A minibinder for an acyl-CoA thioester hydrolase

The starting design was a 63-residue minibinder that laid its first strand along a strand of its target, an acyl-CoA thioester hydrolase from Pseudomonadota. All structures and binding outcomes here were computed predictions, not laboratory measurements.

Target: MPIPSRATRTIITPRVSETDGCGHINNTTLPVWFEAGRRRIFEAITPSMNFSDWKLSLVEMNVSFLKQIYLNADVEISTWVSKLGNKSLTIRETASQNGVICAKGAIVYVYFDYQAQQSLRIPDDVRVRLSGFVHEAVEESEK

Starting binder: SSNSVTIRGTGPAARAANEYRELAEEFGYGDLSNYSYLELVDARELIDAEDDRPELRELAKHL

Predicted structure:
């Protein structure tokens, strides 16, 4: 899936502590970088960014490691919502270095009420705030 | 080299999804252990159309 032209961009400057013993960025760093790229989406869902108001439960994530990432250049994280469901959202993300996609991610969150301990429909006001981040692939589907 | 990894969360929504996979299998809908969350939501819609057992319906509310 191509990166949407209006995907959110986040620039990461790699740190020495994020390298492995071979001079490449350690694969375990990618989920952390991808999480940094989600910040504006998190703010659209929970504008206060207070965990007392937090409504997201992480269900699963997938990371594909395509090419090595090196210390000597910045990394561009691209982030967007590929599916906005009734109670869940799927965020897709890429990490690019020197114009080359090096990793891809997909993560699913469920909108969740931690006091009631149950999932909720994503409220309409939250859907409106999320709408600018949504970039779905144009596919015909049959049910 | 090119590799991918799937990591399931440890929070309540991930737990509910795992419980649903297990109960649906027990109820005869096959091994759903390798279903992604989105595949599981699709399967839930199909199962809900033909199965009204309350244990399954209660877990489905959390998907």
């Amino acid at each position: 899936m191509p990166i949407p032209s209006r995907a959110t961009r986040t620039i990461i400057t790699p740190r020495v502590s994020e390298t492995d013993g071979c001079g490449h960025i350690n694969n375990t760093t990618l989920p952390v970088w991808f999480e940094a790229g989600r910040r504006r989406i998190f703010e659209a869902i929970t504008p206060s960014m207070n965990f007392s108001d937090w409504k997201l439960s992480l269900v699963e994530m997938n990371v594909s490691f395509l090419k090595q990432i090196y210390l000597n250049a910045d990394v561009e994280i691209s982030t967007w919502v590929s599916k906005l469901g009734n109670k869940s959202l799927t965020i897709r993300e890429t990490a690019s270095q020197n114009g080359v996609i090096c990793a891809k991610g997909a993560i699913v969150y469920v909108y969740f009420d931690y006091q009631a301990q149950q999932s909720l429909r994503i409220p309409d006001d939250v859907r409106v705030r999320l709408s600018g981040f949504v970039h779905e692939a144009v596919e015909e589907s049959e049910k | 080299s090119s590799n991918s990894v799937t990591i399931r969360g440890t929070g309540p929504a991930a737990r509910a999804a795992n419980e649903y996979r297990e109960l649906a299998e027990e109820f005869g809908y096959g091994d759903l252990s390798n279903y992604s969350y989105l595949e599981l939501v699709d399967a839930r819609e199909l199962i809900d159309a033909e199965d009204d057992r309350p244990e399954l319906r209660e877990l489905a509310k959390h998907l």

The binder's Asn3, Val5, Ile7 and Gly9 paired, backbone to backbone, with the target's Phe65, Val63, Met61 and Val59. From the binder's helices, Pro12, Ala13, Ala14 and Tyr37 covered a largely hydrophobic target surface that included Val59, Val108, Val110, Phe112 and Tyr114. Each variant was made from the best design so far, the incumbent.

Variant 1. With N3M/S36K/K61D, predicted binding deteriorated sharply. The binder's Asn3 and Lys61 had made backbone hydrogen bonds to target Phe65 and Ser119, while its Ser36 had grazed target Glu60. The variant could not be placed reliably, so the cause remained unclear.

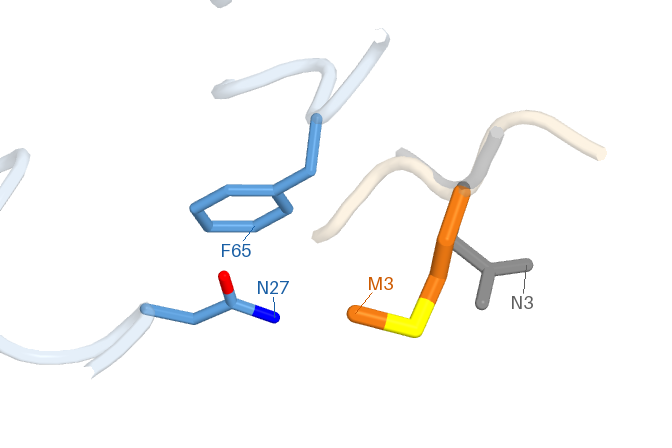
N3M beside target Asn27 and Phe65, with the old side chain gray, the new one orange and target residues blue. Dashes in these pictures mark polar contacts in a single prediction; only those that persist from model to model count as bonds in the text.

Variant 2. Modelled target engagement was greatly reduced by A13M/R21W/Y37M. Binder Ala13 had rested against target Val110, and binder Tyr37 had spanned target Val59, Glu60, Val108 and Val110; binder Arg21 had been peripheral. No dependable pose emerged. Crowding at position 13 or losing the aromatic ring could each have contributed.

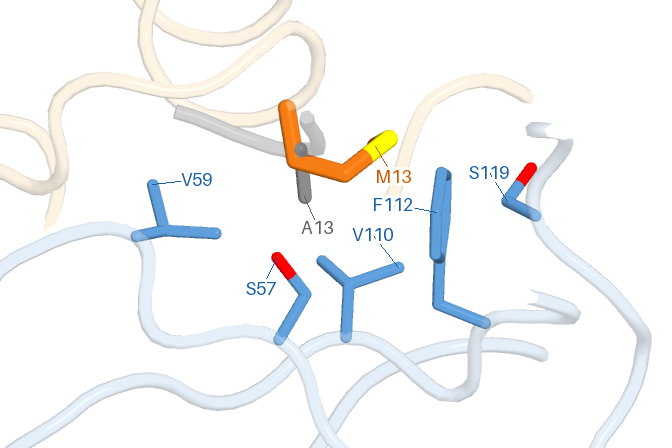
A13M among target Ser57, Val59, Val110, Phe112 and Ser119.

Variant 3. For predicted binding, P12A/A13F was strongly detrimental. Binder Pro12 had nestled against target Phe112 and Tyr114, the kind of aromatic surface that suits a proline ring. Removing that ring while enlarging its neighbour plausibly spoiled the fit, though the new pose was too uncertain to tell.

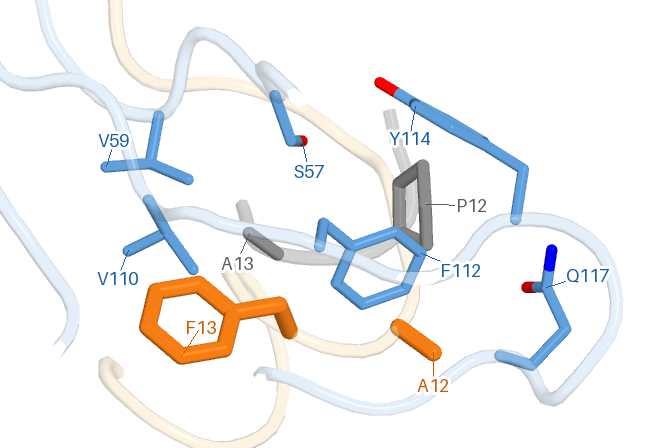
P12A/A13F with target Ser57, Val110, Phe112 and Tyr114.

Variant 4. The takeaway for S4K/P12V/Y37Q was that computed binding deteriorated. Binder Ser4 had lain against target Ser64, while the binder's proline and tyrosine had covered hydrophobic surface. Polar glutamine was probably a poor match for the target's valines, but with no trustworthy pose and other mutations present, that remained a guess.

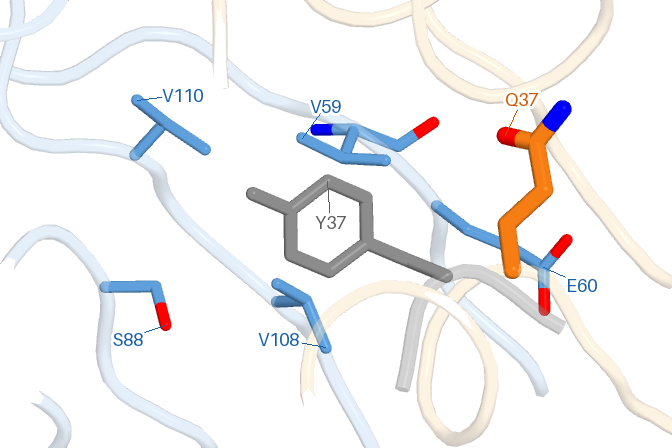
Y37Q with target Val59, Glu60, Ser88, Val108 and Val110.

Variant 5. For this binder, L63F helped predicted binding. The binder's terminal leucine had brushed target Lys87 and Ser119; phenylalanine brushed target Val110 and Ser119. The ring may have covered the edge of the hydrophobic patch better, although such faint contacts hardly explained the gain. This variant became the incumbent.

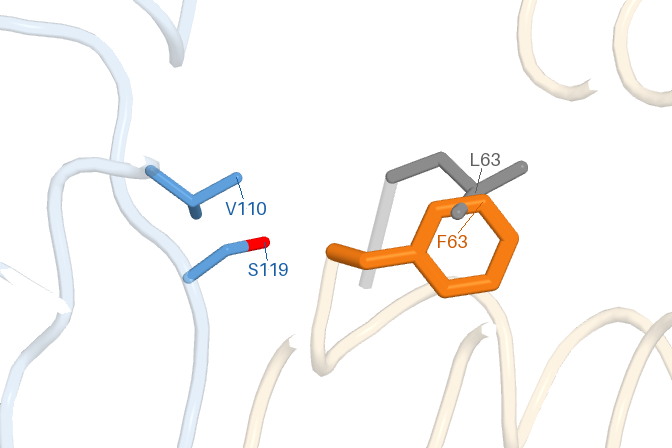
L63F near target Val110 and Ser119.

Variant 6. V5L/T6N/H62V was worth a look, because it improved modelled binding. Binder Leu5 kept the backbone pairing with target Val63 and leaned against target Phe65, while binder Asn6 gave up threonine's hydrogen bond to target Asn62. At binder position 62, a hydrogen bond to the backbone of target Gln117 gave way to valine's contact with target Phe112. Nonpolar contact may have outweighed the lost bonds, but no mutation was isolated. All were carried forward.

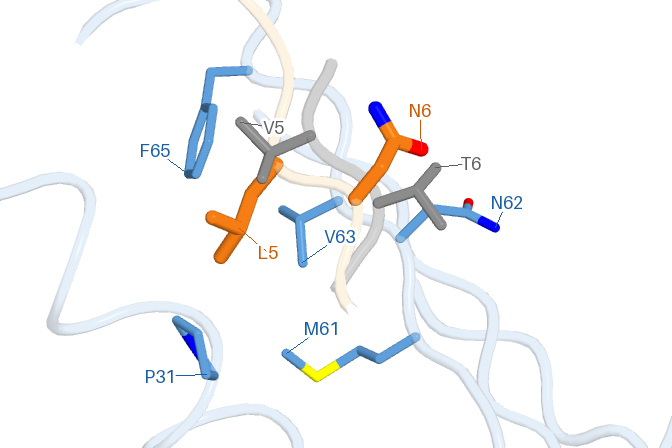
V5L/T6N with target Pro31, Met61, Asn62, Val63 and Phe65.

Variant 7. With I7R/F63I, predicted binding fell below the incumbent's. Binder Arg7 preserved isoleucine's backbone pairing and side-chain contact with target Met61, while binder Ile63 lost the light touch on target Val110. A charge beside methionine, or the missing ring, might have been responsible.

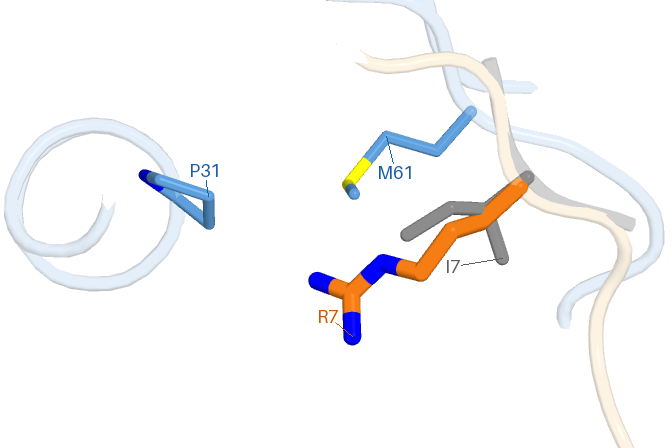
I7R beside target Pro31 and Met61.

Variant 8. Computed engagement dropped steeply with R8Y/P12Y. Binder Arg8 had only skimmed target Val59 and Glu60, whereas binder Pro12 had sat against target Phe112 and Tyr114. The variant found no convincing placement, perhaps because tyrosine could not reproduce proline's compact shape at the start of the helix.

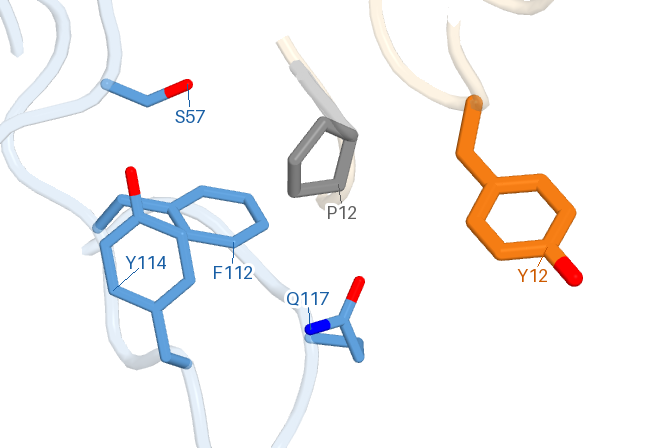
P12Y with target Ser57, Phe112, Tyr114 and Gln117.

Variant 9. For predicted binding, R44M/L46E was beneficial. Both positions lay in the binder's second helix, and neither made sustained contact with the target before or after. The contacts therefore offered no explanation, though an effect on the binder's own fold was possible. Both mutations joined the incumbent.

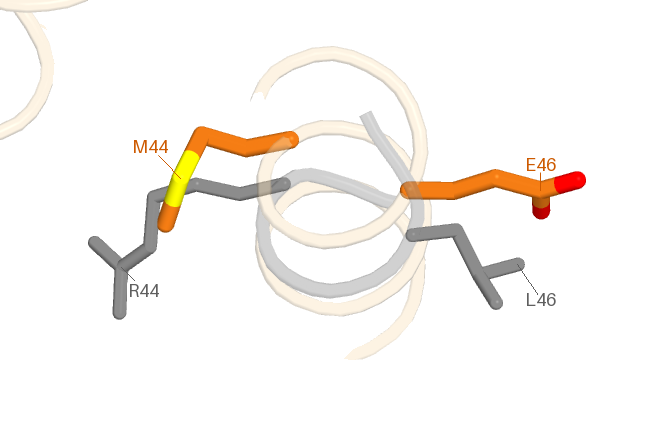
R44M/L46E, with no target residue close enough to draw.

Variant 10. The message from I7A/Y37K was that modelled binding deteriorated badly. Alanine removed most of the side chain that had met target Met61, and lysine introduced a charge where tyrosine had covered the target's valines. Any attraction to target Glu60 apparently failed to compensate, and no reliable complex emerged.

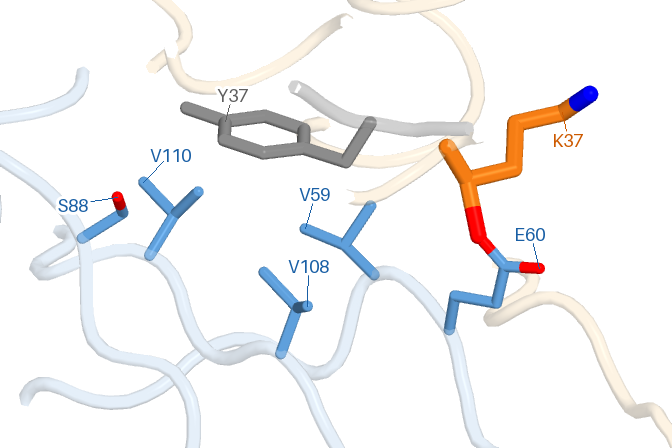
Y37K with target Val59, Glu60, Ser88, Val108 and Val110.

Variant 11. In this binder, L5P hindered predicted binding. Position 5 lost its backbone pairing with target Val63 and its contact with target Phe65, and binder Asn3 lost its backbone bond to that same phenylalanine. Proline lacks an amide hydrogen and fits strands poorly, which probably explained the disruption. New hydrogen bonds from binder Ser4 and Asn6 did not make up for it.

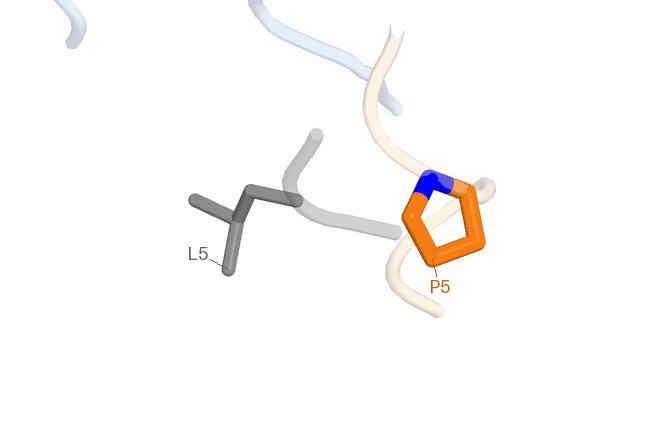
L5P, with the old binder laid onto the new pose and no target residue close enough to draw.

Variant 12. G11P/Y37R deserved a look, because it severely impaired computed binding. Binder Gly11 had sat in a loop, just reaching target Ser57 and Leu58. Proline may have strained that loop, and charged arginine may have suited the target's valines less well than tyrosine had. The resulting pose was too doubtful to settle the question.

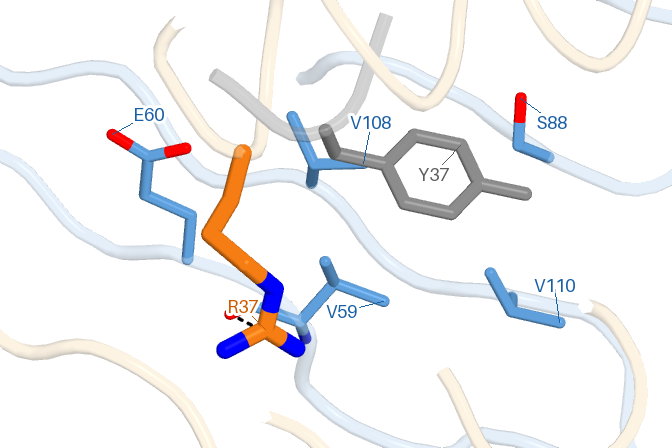
Y37R with target Val59, Glu60, Ser88, Val108 and Val110.

Variant 13. With S1M/N6T, predicted binding declined from the incumbent's. Binder Met1 grazed target Phe65 and Leu66, where serine had made no lasting contact. Binder Thr6 restored the hydrogen bond to target Asn62, but binder Tyr37 no longer lay against target Glu60. An added hydrogen bond thus did not guarantee a better design.

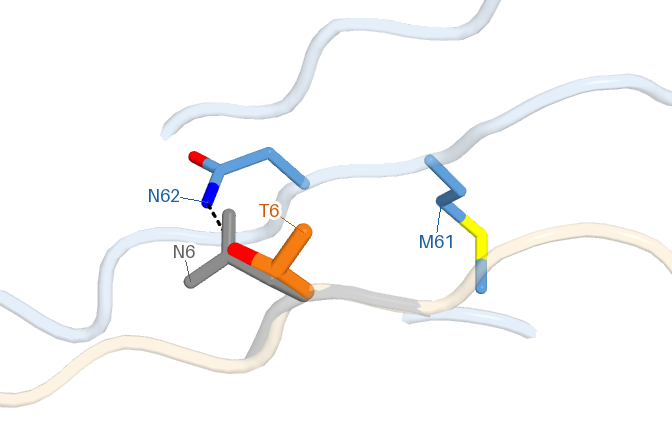
N6T beside target Met61 and Asn62.

Variant 14. Modelled engagement was far lower with N3W/A14Y/F63Q. Binder Asn3 had met target Phe65, binder Ala14 had tucked against target Val59, and binder Phe63 had skirted the interface. Tyrosine may have been too bulky for alanine's place, but no credible pose emerged and no mutation could be singled out.

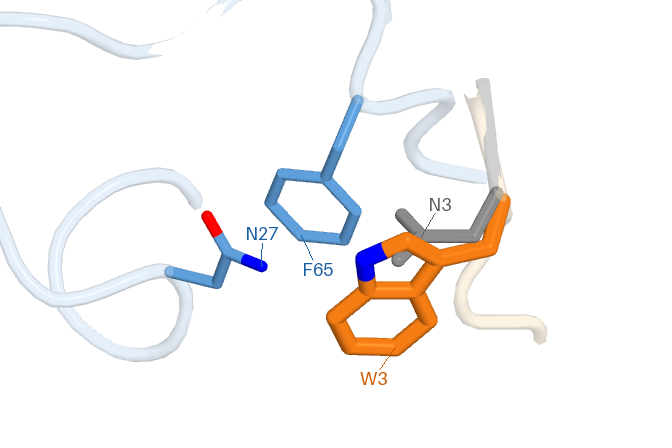
N3W beside target Asn27 and Phe65.

Variant 15. For predicted binding, N6T/P12E was highly detrimental. Binder Thr6 again bonded to target Asn62. Binder Glu12 retained contact with target Phe112 but exchanged target Tyr114 for Gln117, and binder Ala13 lost its hold on target Ser57 and Val110. The milder decline of variant 13, which shared N6T, suggested that glutamate contributed, without proving it.

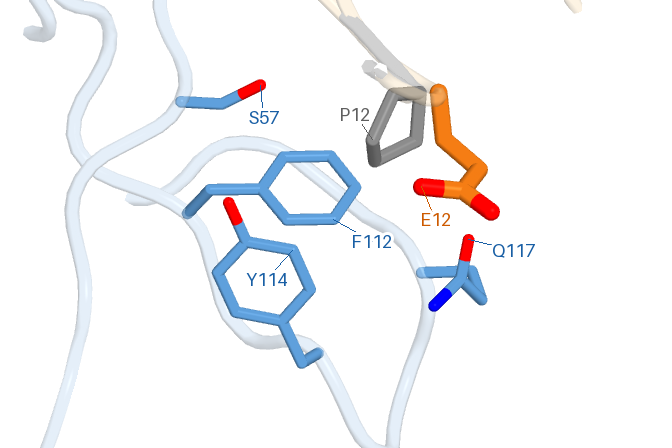
P12E with target Ser57, Phe112, Tyr114 and Gln117.

Variant 16. The takeaway for L5T/F63I was that computed binding deteriorated greatly. Binder Thr5 kept the backbone pairing and added a bond to target Asn62, but lost leucine's contact with target Phe65. Binder Ile63 made the same faint contacts as phenylalanine. Lost hydrophobic contact at position 5 was a plausible cause, although F63I had also accompanied the decline in variant 7.

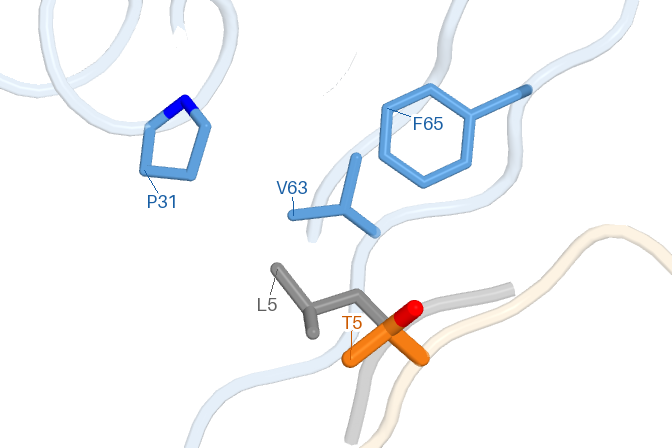
L5T with target Pro31, Val63 and Phe65.

The best design overall was variant 9, carrying V5L/T6N/R44M/L46E/H62V/L63F. It was predicted to bind far better than the starting design, and its interface was modelled with confidence.

Final binder: SSNSLNIRGTGPAARAANEYRELAEEFGYGDLSNYSYLELVDAMEEIDAEDDRPELRELAKVF

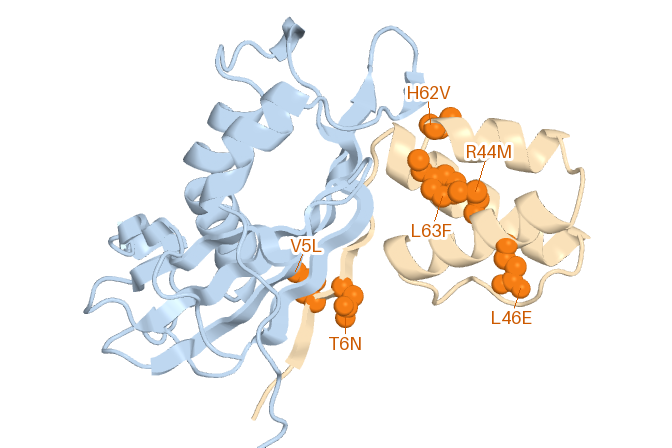
The final complex, with the target pale blue, the binder pale orange and side chains that differ from the start as orange spheres.

So what did this target want from a binder? The predictions favored an unbroken strand, with binder positions 3, 5, 7 and 9 pairing along the target's backbone from Phe65 to Val59. On that strand, they favored hydrophobic side chains: Leu5 against target Phe65 and Ile7 against target Met61.

In the binder's helices, the favored design kept compact Pro12 against target Phe112 and Tyr114, small alanines at positions 13 and 14, and aromatic Tyr37 across target Val59, Val108 and Val110, although these positions were only ever changed alongside others. At the binder's end, Lys61 bonded through its backbone to target Ser119, Val62 met target Phe112, and Phe63 gave the only predicted gain traced to a single mutation. Binder Met44 and Glu46 helped as a pair, away from the interface.

The predictions argued against proline within the strand and, more tentatively, against bulk at binder positions 12 to 14 and polar or charged replacements at 5, 7, 12 and 37. Variants that gained hydrogen bonds to target Asn62 while giving up close contact elsewhere were consistently predicted to bind worse.